Editing a minibinder against a single-stranded DNA-binding protein

The target was a single-stranded DNA-binding protein from Eubacteriales: MINRLNFEGYIEKIIFRNSQVVKFTVVNQVKGKTKKITATLFNRDDLVMLFNSVDNLLGRLVVVMGEIYEQNYKDKKTNEWINTYCVQVDKIVER

The starting design was a helical minibinder of 67 residues: NMLTDYELISMVADVKIQLVEEEGLDVEMSDEDFNEFKRILRENGVTEREEMYDRLREFLEEIARRQ

Predicted structure:
Amino acid sequence: MINRLNFEGYIEKIIFRNSQVVKFTVVNQVKGKTKKITATLFNRDDLVMLFNSVDNLLGRLVVVMGEIYEQNYKDKKTNEWINTYCVQVDKIVER
Amino acid sequence: NMLTDYELISMVADVKIQLVEEEGLDVEMSDEDFNEFKRILRENGVTEREEMYDRLREFLEEIARRQ
């Protein structure tokens, strides 16, 4: 089974950061349409250098690489589950 | 059916984002709080992500009320 996503775009915004995880958005424009994905990068031993460098990559053109994972939250107003999909990052290549 | 620590860390981040956005609650969750929550899930046999989320939201809301 293959679960890989490569997304080329600009790192737009860090939406969450603590000592264990950073969540950020990546945006691109394909055929005149803006596309955005949320990325999650954990502070794992094998990713510590990348984890610490994300702020320095803000606004830069990159390829974000990783696997798709499910992100779930509950809409408080409707009390309904909202399921979305994000990328769990294992590599970023600057262009 | 058990979440890895990383999956739980990600869920905590998602709940914290939602609490700030919906209620203006900015919760500090210590390592001790994180370990306590894992213990609660284990002791209650919680395996479904939706139940984990519901319990986590309640847990963080209670911490926020004490801070």

The site combined aromatic side chains on the target's strands with several positive charges. Along the binder's first helix, Tyr6, Ile9 and Ser10 lay against target Phe42, while Ala13, Lys16 and Ile17 met target Phe16. Binder Ser10 and Asp14 made polar contacts with target Lys23. The third helix faced target Tyr73, Lys74, Lys76 and Trp81.

All structures and binding effects here were model predictions, not experimental findings. Each mutant was made from, and compared with, the best design so far, called the template.

Changing serine 10 to glutamine was a large predicted loss for binding. The serine had hydrogen-bonded to target Lys23 while tucked against Phe42, and the mutant found no reliable placement. Glutamine can also hydrogen-bond, so its extra length was the likely problem.

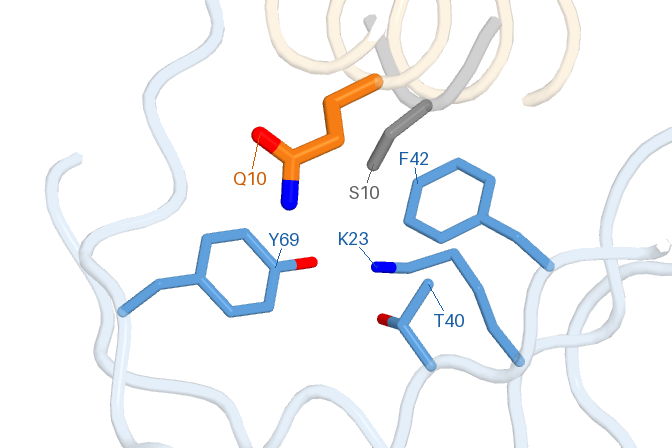
Serine 10 to glutamine near target Lys23, Thr40, Phe42 and Tyr69, with the old side chain gray, the new one orange and target residues blue. Dashes in these pictures mark polar contacts in a single prediction; the discussion ignores those that don't recur across predictions.

Given tyrosine 6 to valine and aspartate 14 to alanine, the mutant was expected to fall far short of the template. The tyrosine had covered target Phe42 and Arg44, and the aspartate had formed a salt bridge with target Lys23 and a hydrogen bond with Gln71. No dependable complex emerged, and either truncation could have been responsible.

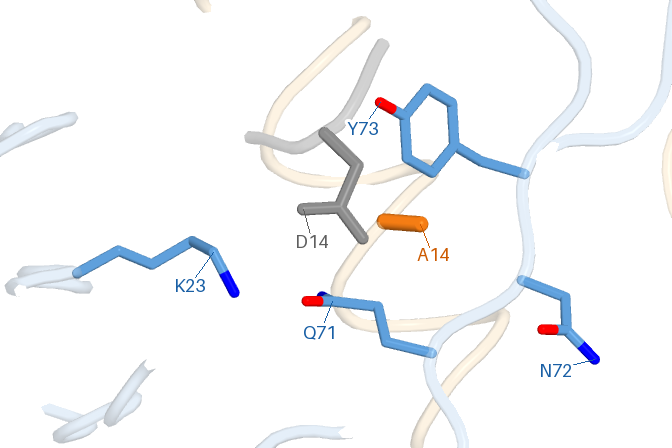
Aspartate 14 to alanine, with target Lys23, Gln71, Asn72 and Tyr73.

With serine 10 changed to threonine, predicted recognition of the target deteriorated sharply. Threonine kept a hydroxyl that might have served target Lys23, yet the model could not place the binder with confidence. Together with the glutamine result, this suggested that even one extra methyl group was too much beside target Phe42.

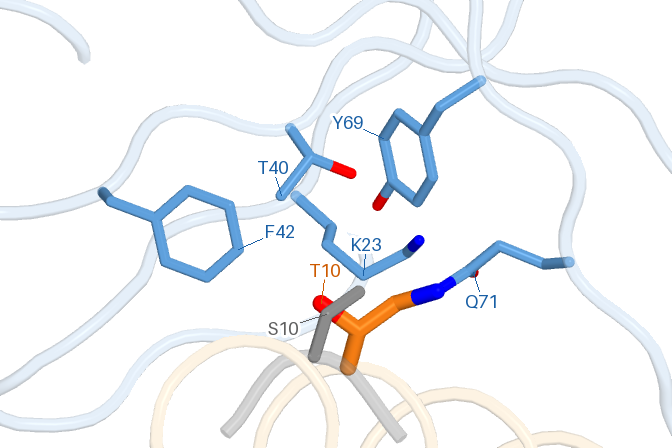
Serine 10 to threonine, with target Lys23, Thr40, Phe42, Tyr69 and Gln71.

Glutamate 23 to arginine seemed to leave predicted affinity intact. The glutamate's salt bridge with target Lys76 disappeared, and the arginine found no lasting partner, although binder Glu22 moved against that lysine. The bridge was probably worth little, as is common for charge pairs exposed to water.

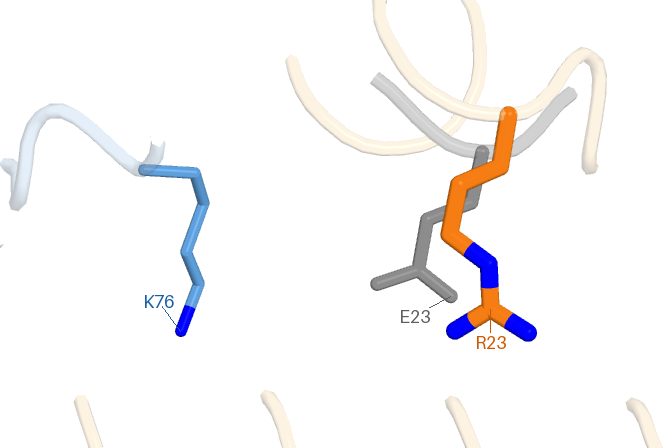
Glutamate 23 to arginine, with target Lys76.

In the alanine 13 to glutamine mutant, the binder's modelled hold on the target was much weaker. The alanine had fitted against target Phe16 and Lys23, and its replacement left the binding arrangement uncertain. A methyl group presumably let the helix approach more closely than a long polar side chain could.

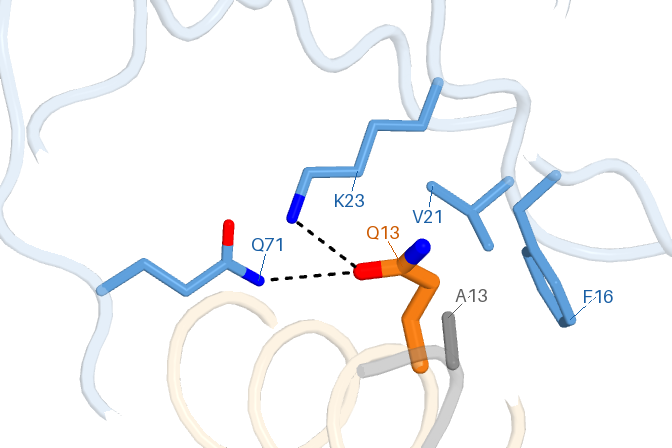
Alanine 13 to glutamine, with target Phe16, Val21, Lys23 and Gln71.

Glutamate 23 to valine was predicted to be binding-neutral. The valine only grazed target Lys76, and binder Glu22 again settled against it. The template had now tolerated both reversal and removal of this charge, and it remained unchanged.

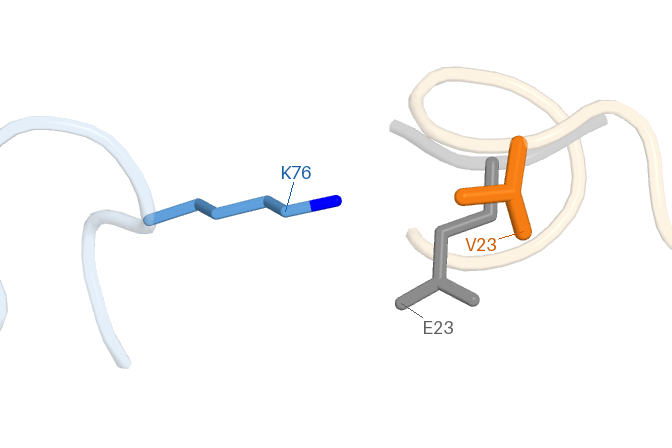
Glutamate 23 to valine, with target Lys76.

Given tyrosine 53 to tryptophan, the mutant was expected to surpass the template by a wide margin. Both rings rested on target Tyr73, Lys74 and Trp81, but the broader indole may have covered them more fully. Nearby, binder Arg49 gained contact with target Trp81, while binder Glu50 lost its hydrogen bond to that residue and leaned on Lys74. This mutant became the template.

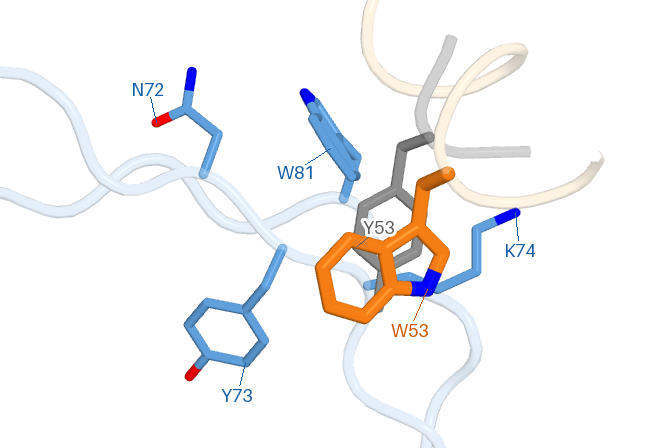
Tyrosine 53 to tryptophan, with target Asn72, Tyr73, Lys74 and Trp81.

With glutamate 22 to serine and glutamate 50 to phenylalanine, predicted recognition improved. Position 22 went from touching target Lys76 to brushing Lys77. Position 50 gave up a salt bridge with target Lys74 and contact with Trp81, laying its new ring against Lys74 and Lys76. Lysine's long hydrocarbon stem can suit an aromatic partner. The binder also shifted, bringing its Ile17 onto target Ile15 and Lys23. Neither edit could be credited alone, and both entered the template.

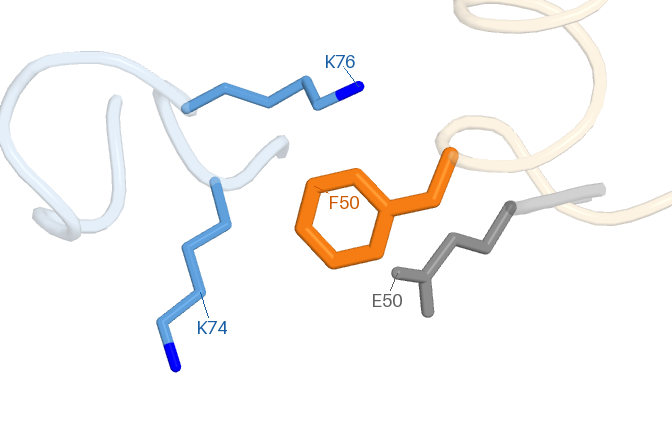
Glutamate 50 to phenylalanine, with target Lys74 and Lys76 and the old binder laid onto the new pose.

Aspartate 54 to tyrosine seemed to enhance predicted affinity. A salt bridge with target Lys76 gave way to ring packing against the same lysine, and binder Arg57 no longer sat close to that like charge. Better burial of the lysine, less repulsion, or both could have explained the gain. The tyrosine was carried forward.

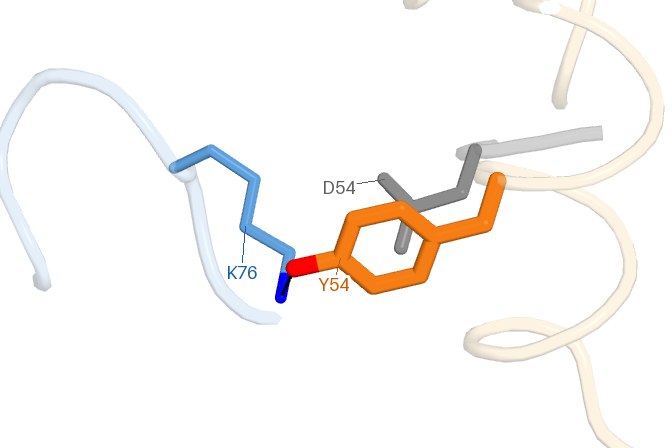
Aspartate 54 to tyrosine, with target Lys76.

In the aspartate 14 to asparagine mutant, the computed hold on the target was far weaker. The aspartate had paired with target Lys23 and hydrogen-bonded to Gln71, but with asparagine no convincing complex formed. Because the two side chains are nearly the same size, this pointed to the negative charge, which the earlier alanine edit had also removed.

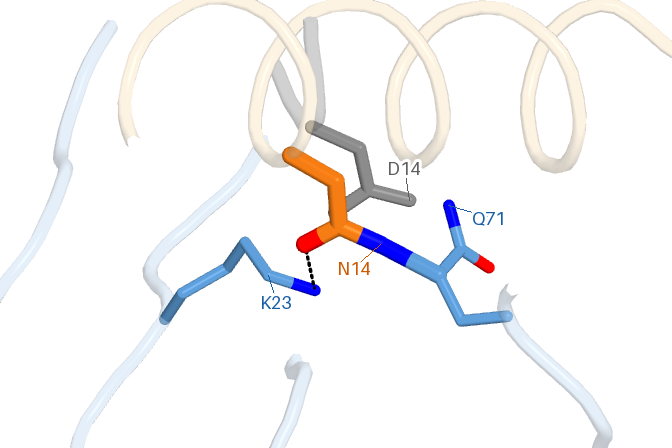
Aspartate 14 to asparagine, with target Lys23 and Gln71.

Tyrosine 6 to tryptophan with glutamate 23 to tyrosine was a large predicted loss for binding. The tryptophan kept contact with target Phe42 and Arg44 and added Gln20, while position 23 moved from grazing target Lys77 to resting on Lys76. However, the binder shifted, pulling its Ile9 off target Phe42 and its Ile17 off Lys23. The larger rings may have displaced the first helix, though their effects could not be separated.

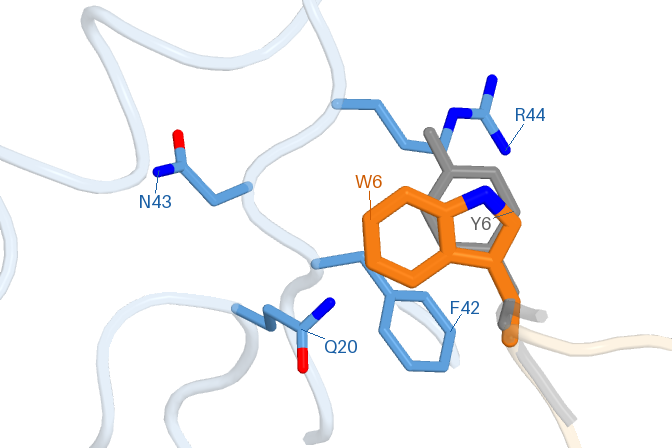
Tyrosine 6 to tryptophan, with target Gln20, Phe42, Asn43 and Arg44.

Given arginine 49 to glutamate, the mutant was expected to fall well below the template. The arginine had lain against target Tyr73. The glutamate instead hydrogen-bonded to target Asn72 and came near Glu70, where repulsion probably counted against it. Binder Trp53 also slid from target Lys76 to Lys74.

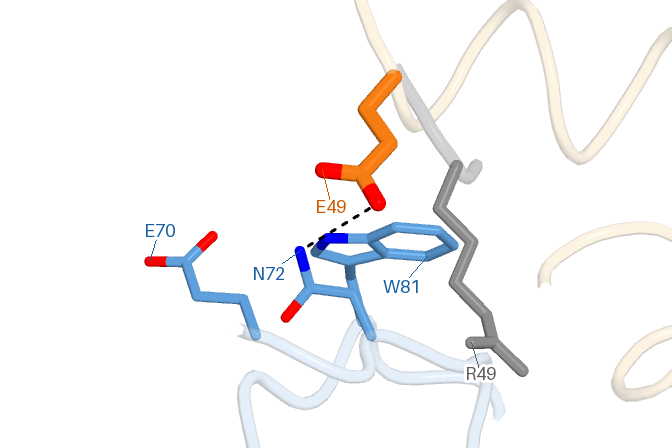
Arginine 49 to glutamate, with target Glu70, Asn72 and Trp81 and the old binder laid onto the new pose.

With tyrosine 6 to isoleucine and arginine 49 to threonine, predicted recognition deteriorated severely, and no trustworthy pose remained. The shorter, branched replacements may have failed to reach target Phe42 and Arg44 at one end of the site, Tyr73 at the other, or both.

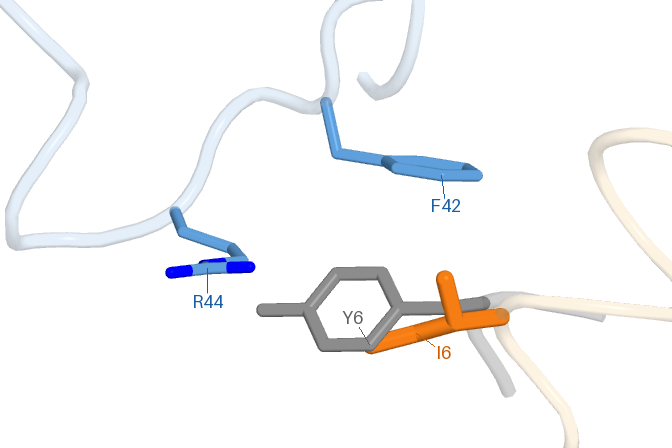
Tyrosine 6 to isoleucine, with target Phe42 and Arg44.

Lysine 16 to arginine with tryptophan 53 to tyrosine seemed to leave predicted affinity unchanged. The arginine met target Phe16 as the lysine had, and the tyrosine took over the tryptophan's contact with target Lys76. Position 53 had changed partners since tryptophan was introduced, so its extra bulk may have mattered less by then, unless the arginine compensated. The template was retained.

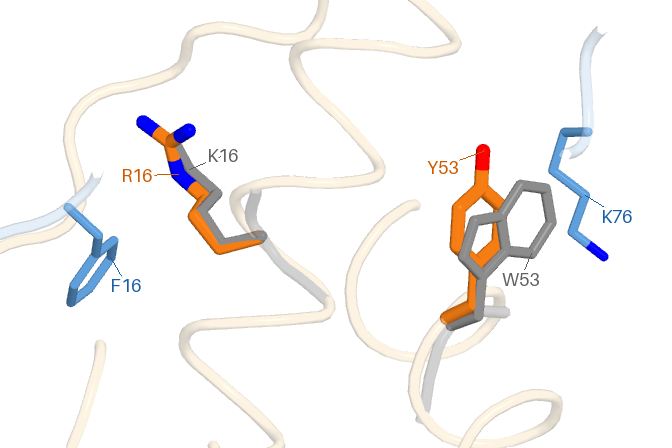
Lysine 16 to arginine and tryptophan 53 to tyrosine, with target Phe16 and Lys76.

In the mutant combining glutamine 18 to arginine and arginine 49 to tryptophan, the predicted hold was much weaker. Both original residues had touched target Tyr73, and the mutant could not be positioned reliably. Crowding around that ring was plausible, but neither edit was tested alone.

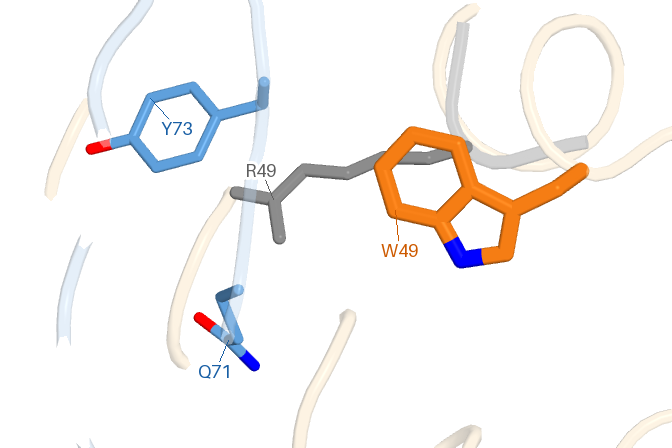
Arginine 49 to tryptophan, with target Gln71 and Tyr73 and the mutant laid onto the earlier design's pose.

Serine 22 to glutamate with phenylalanine 50 to aspartate was a major predicted loss for binding. Position 22 traded a backbone hydrogen bond with target Lys77 for contact with Lys76, while position 50 left Lys76 and hydrogen-bonded to target Trp81. The binder moved, separating its Ile17 from target Lys23 and its Gln18 from Tyr73. Restoring acids at both positions apparently undid the fit gained when they were replaced.

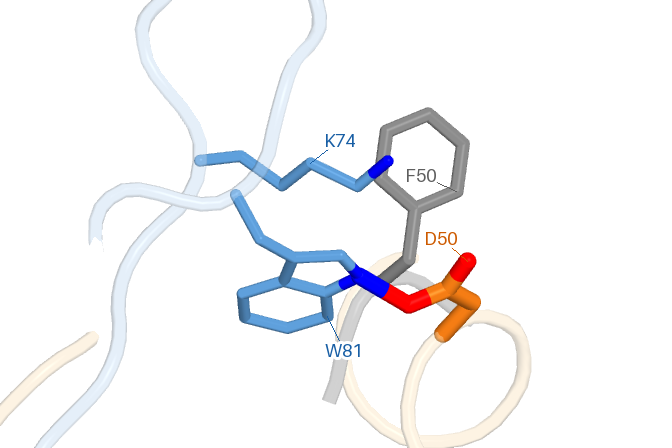
Phenylalanine 50 to aspartate, with target Lys74 and Trp81 and the old binder laid onto the new pose.

Given phenylalanine 34 to leucine, the mutant was expected to lag far behind the template. The phenylalanine, on the second helix, had reached target Phe16 and Gln20, whereas the leucine made no consistent contact. The binder shifted, and its Asp31 lost a hydrogen bond to the backbone of target Ser19. The ring's reach probably helped seat this helix.

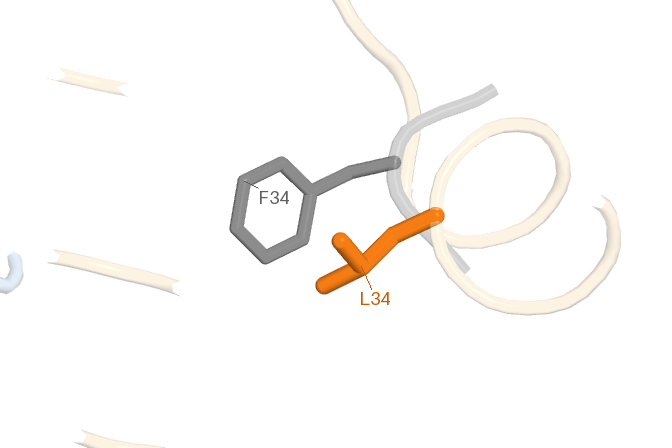
Phenylalanine 34 to leucine, with the old binder laid onto the new pose and no target residue close enough to be drawn.

The best design, predicted to bind far better than the start, carried serine 22, phenylalanine 50, tryptophan 53 and tyrosine 54: NMLTDYELISMVADVKIQLVESEGLDVEMSDEDFNEFKRILRENGVTERFEMWYRLREFLEEIARRQ

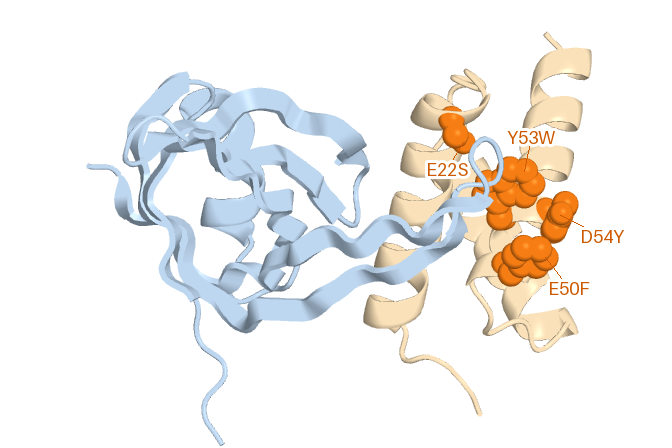
The final complex, with the target pale blue, the binder pale orange and the side chains that differ from the start as orange spheres.

The predictions favored a close-fitting first helix, with small binder residues at Ser10 and Ala13 and a negative charge at Asp14 facing target Lys23. They favored binder Phe34 against target Phe16 and Arg49 beside target Tyr73. Binder Tyr6 on target Phe42 also looked worth keeping, although it was only changed alongside other edits. Around target Lys76, they preferred aromatic rings at binder positions 50, 53 and 54, accompanied by Ser22, while position 23 needed no particular charge. The changes to avoid were added bulk at 10 or 13, loss of charge at 14, a shorter nonaromatic side chain at 34, an acid at 49, and acids at 22 and 50 together.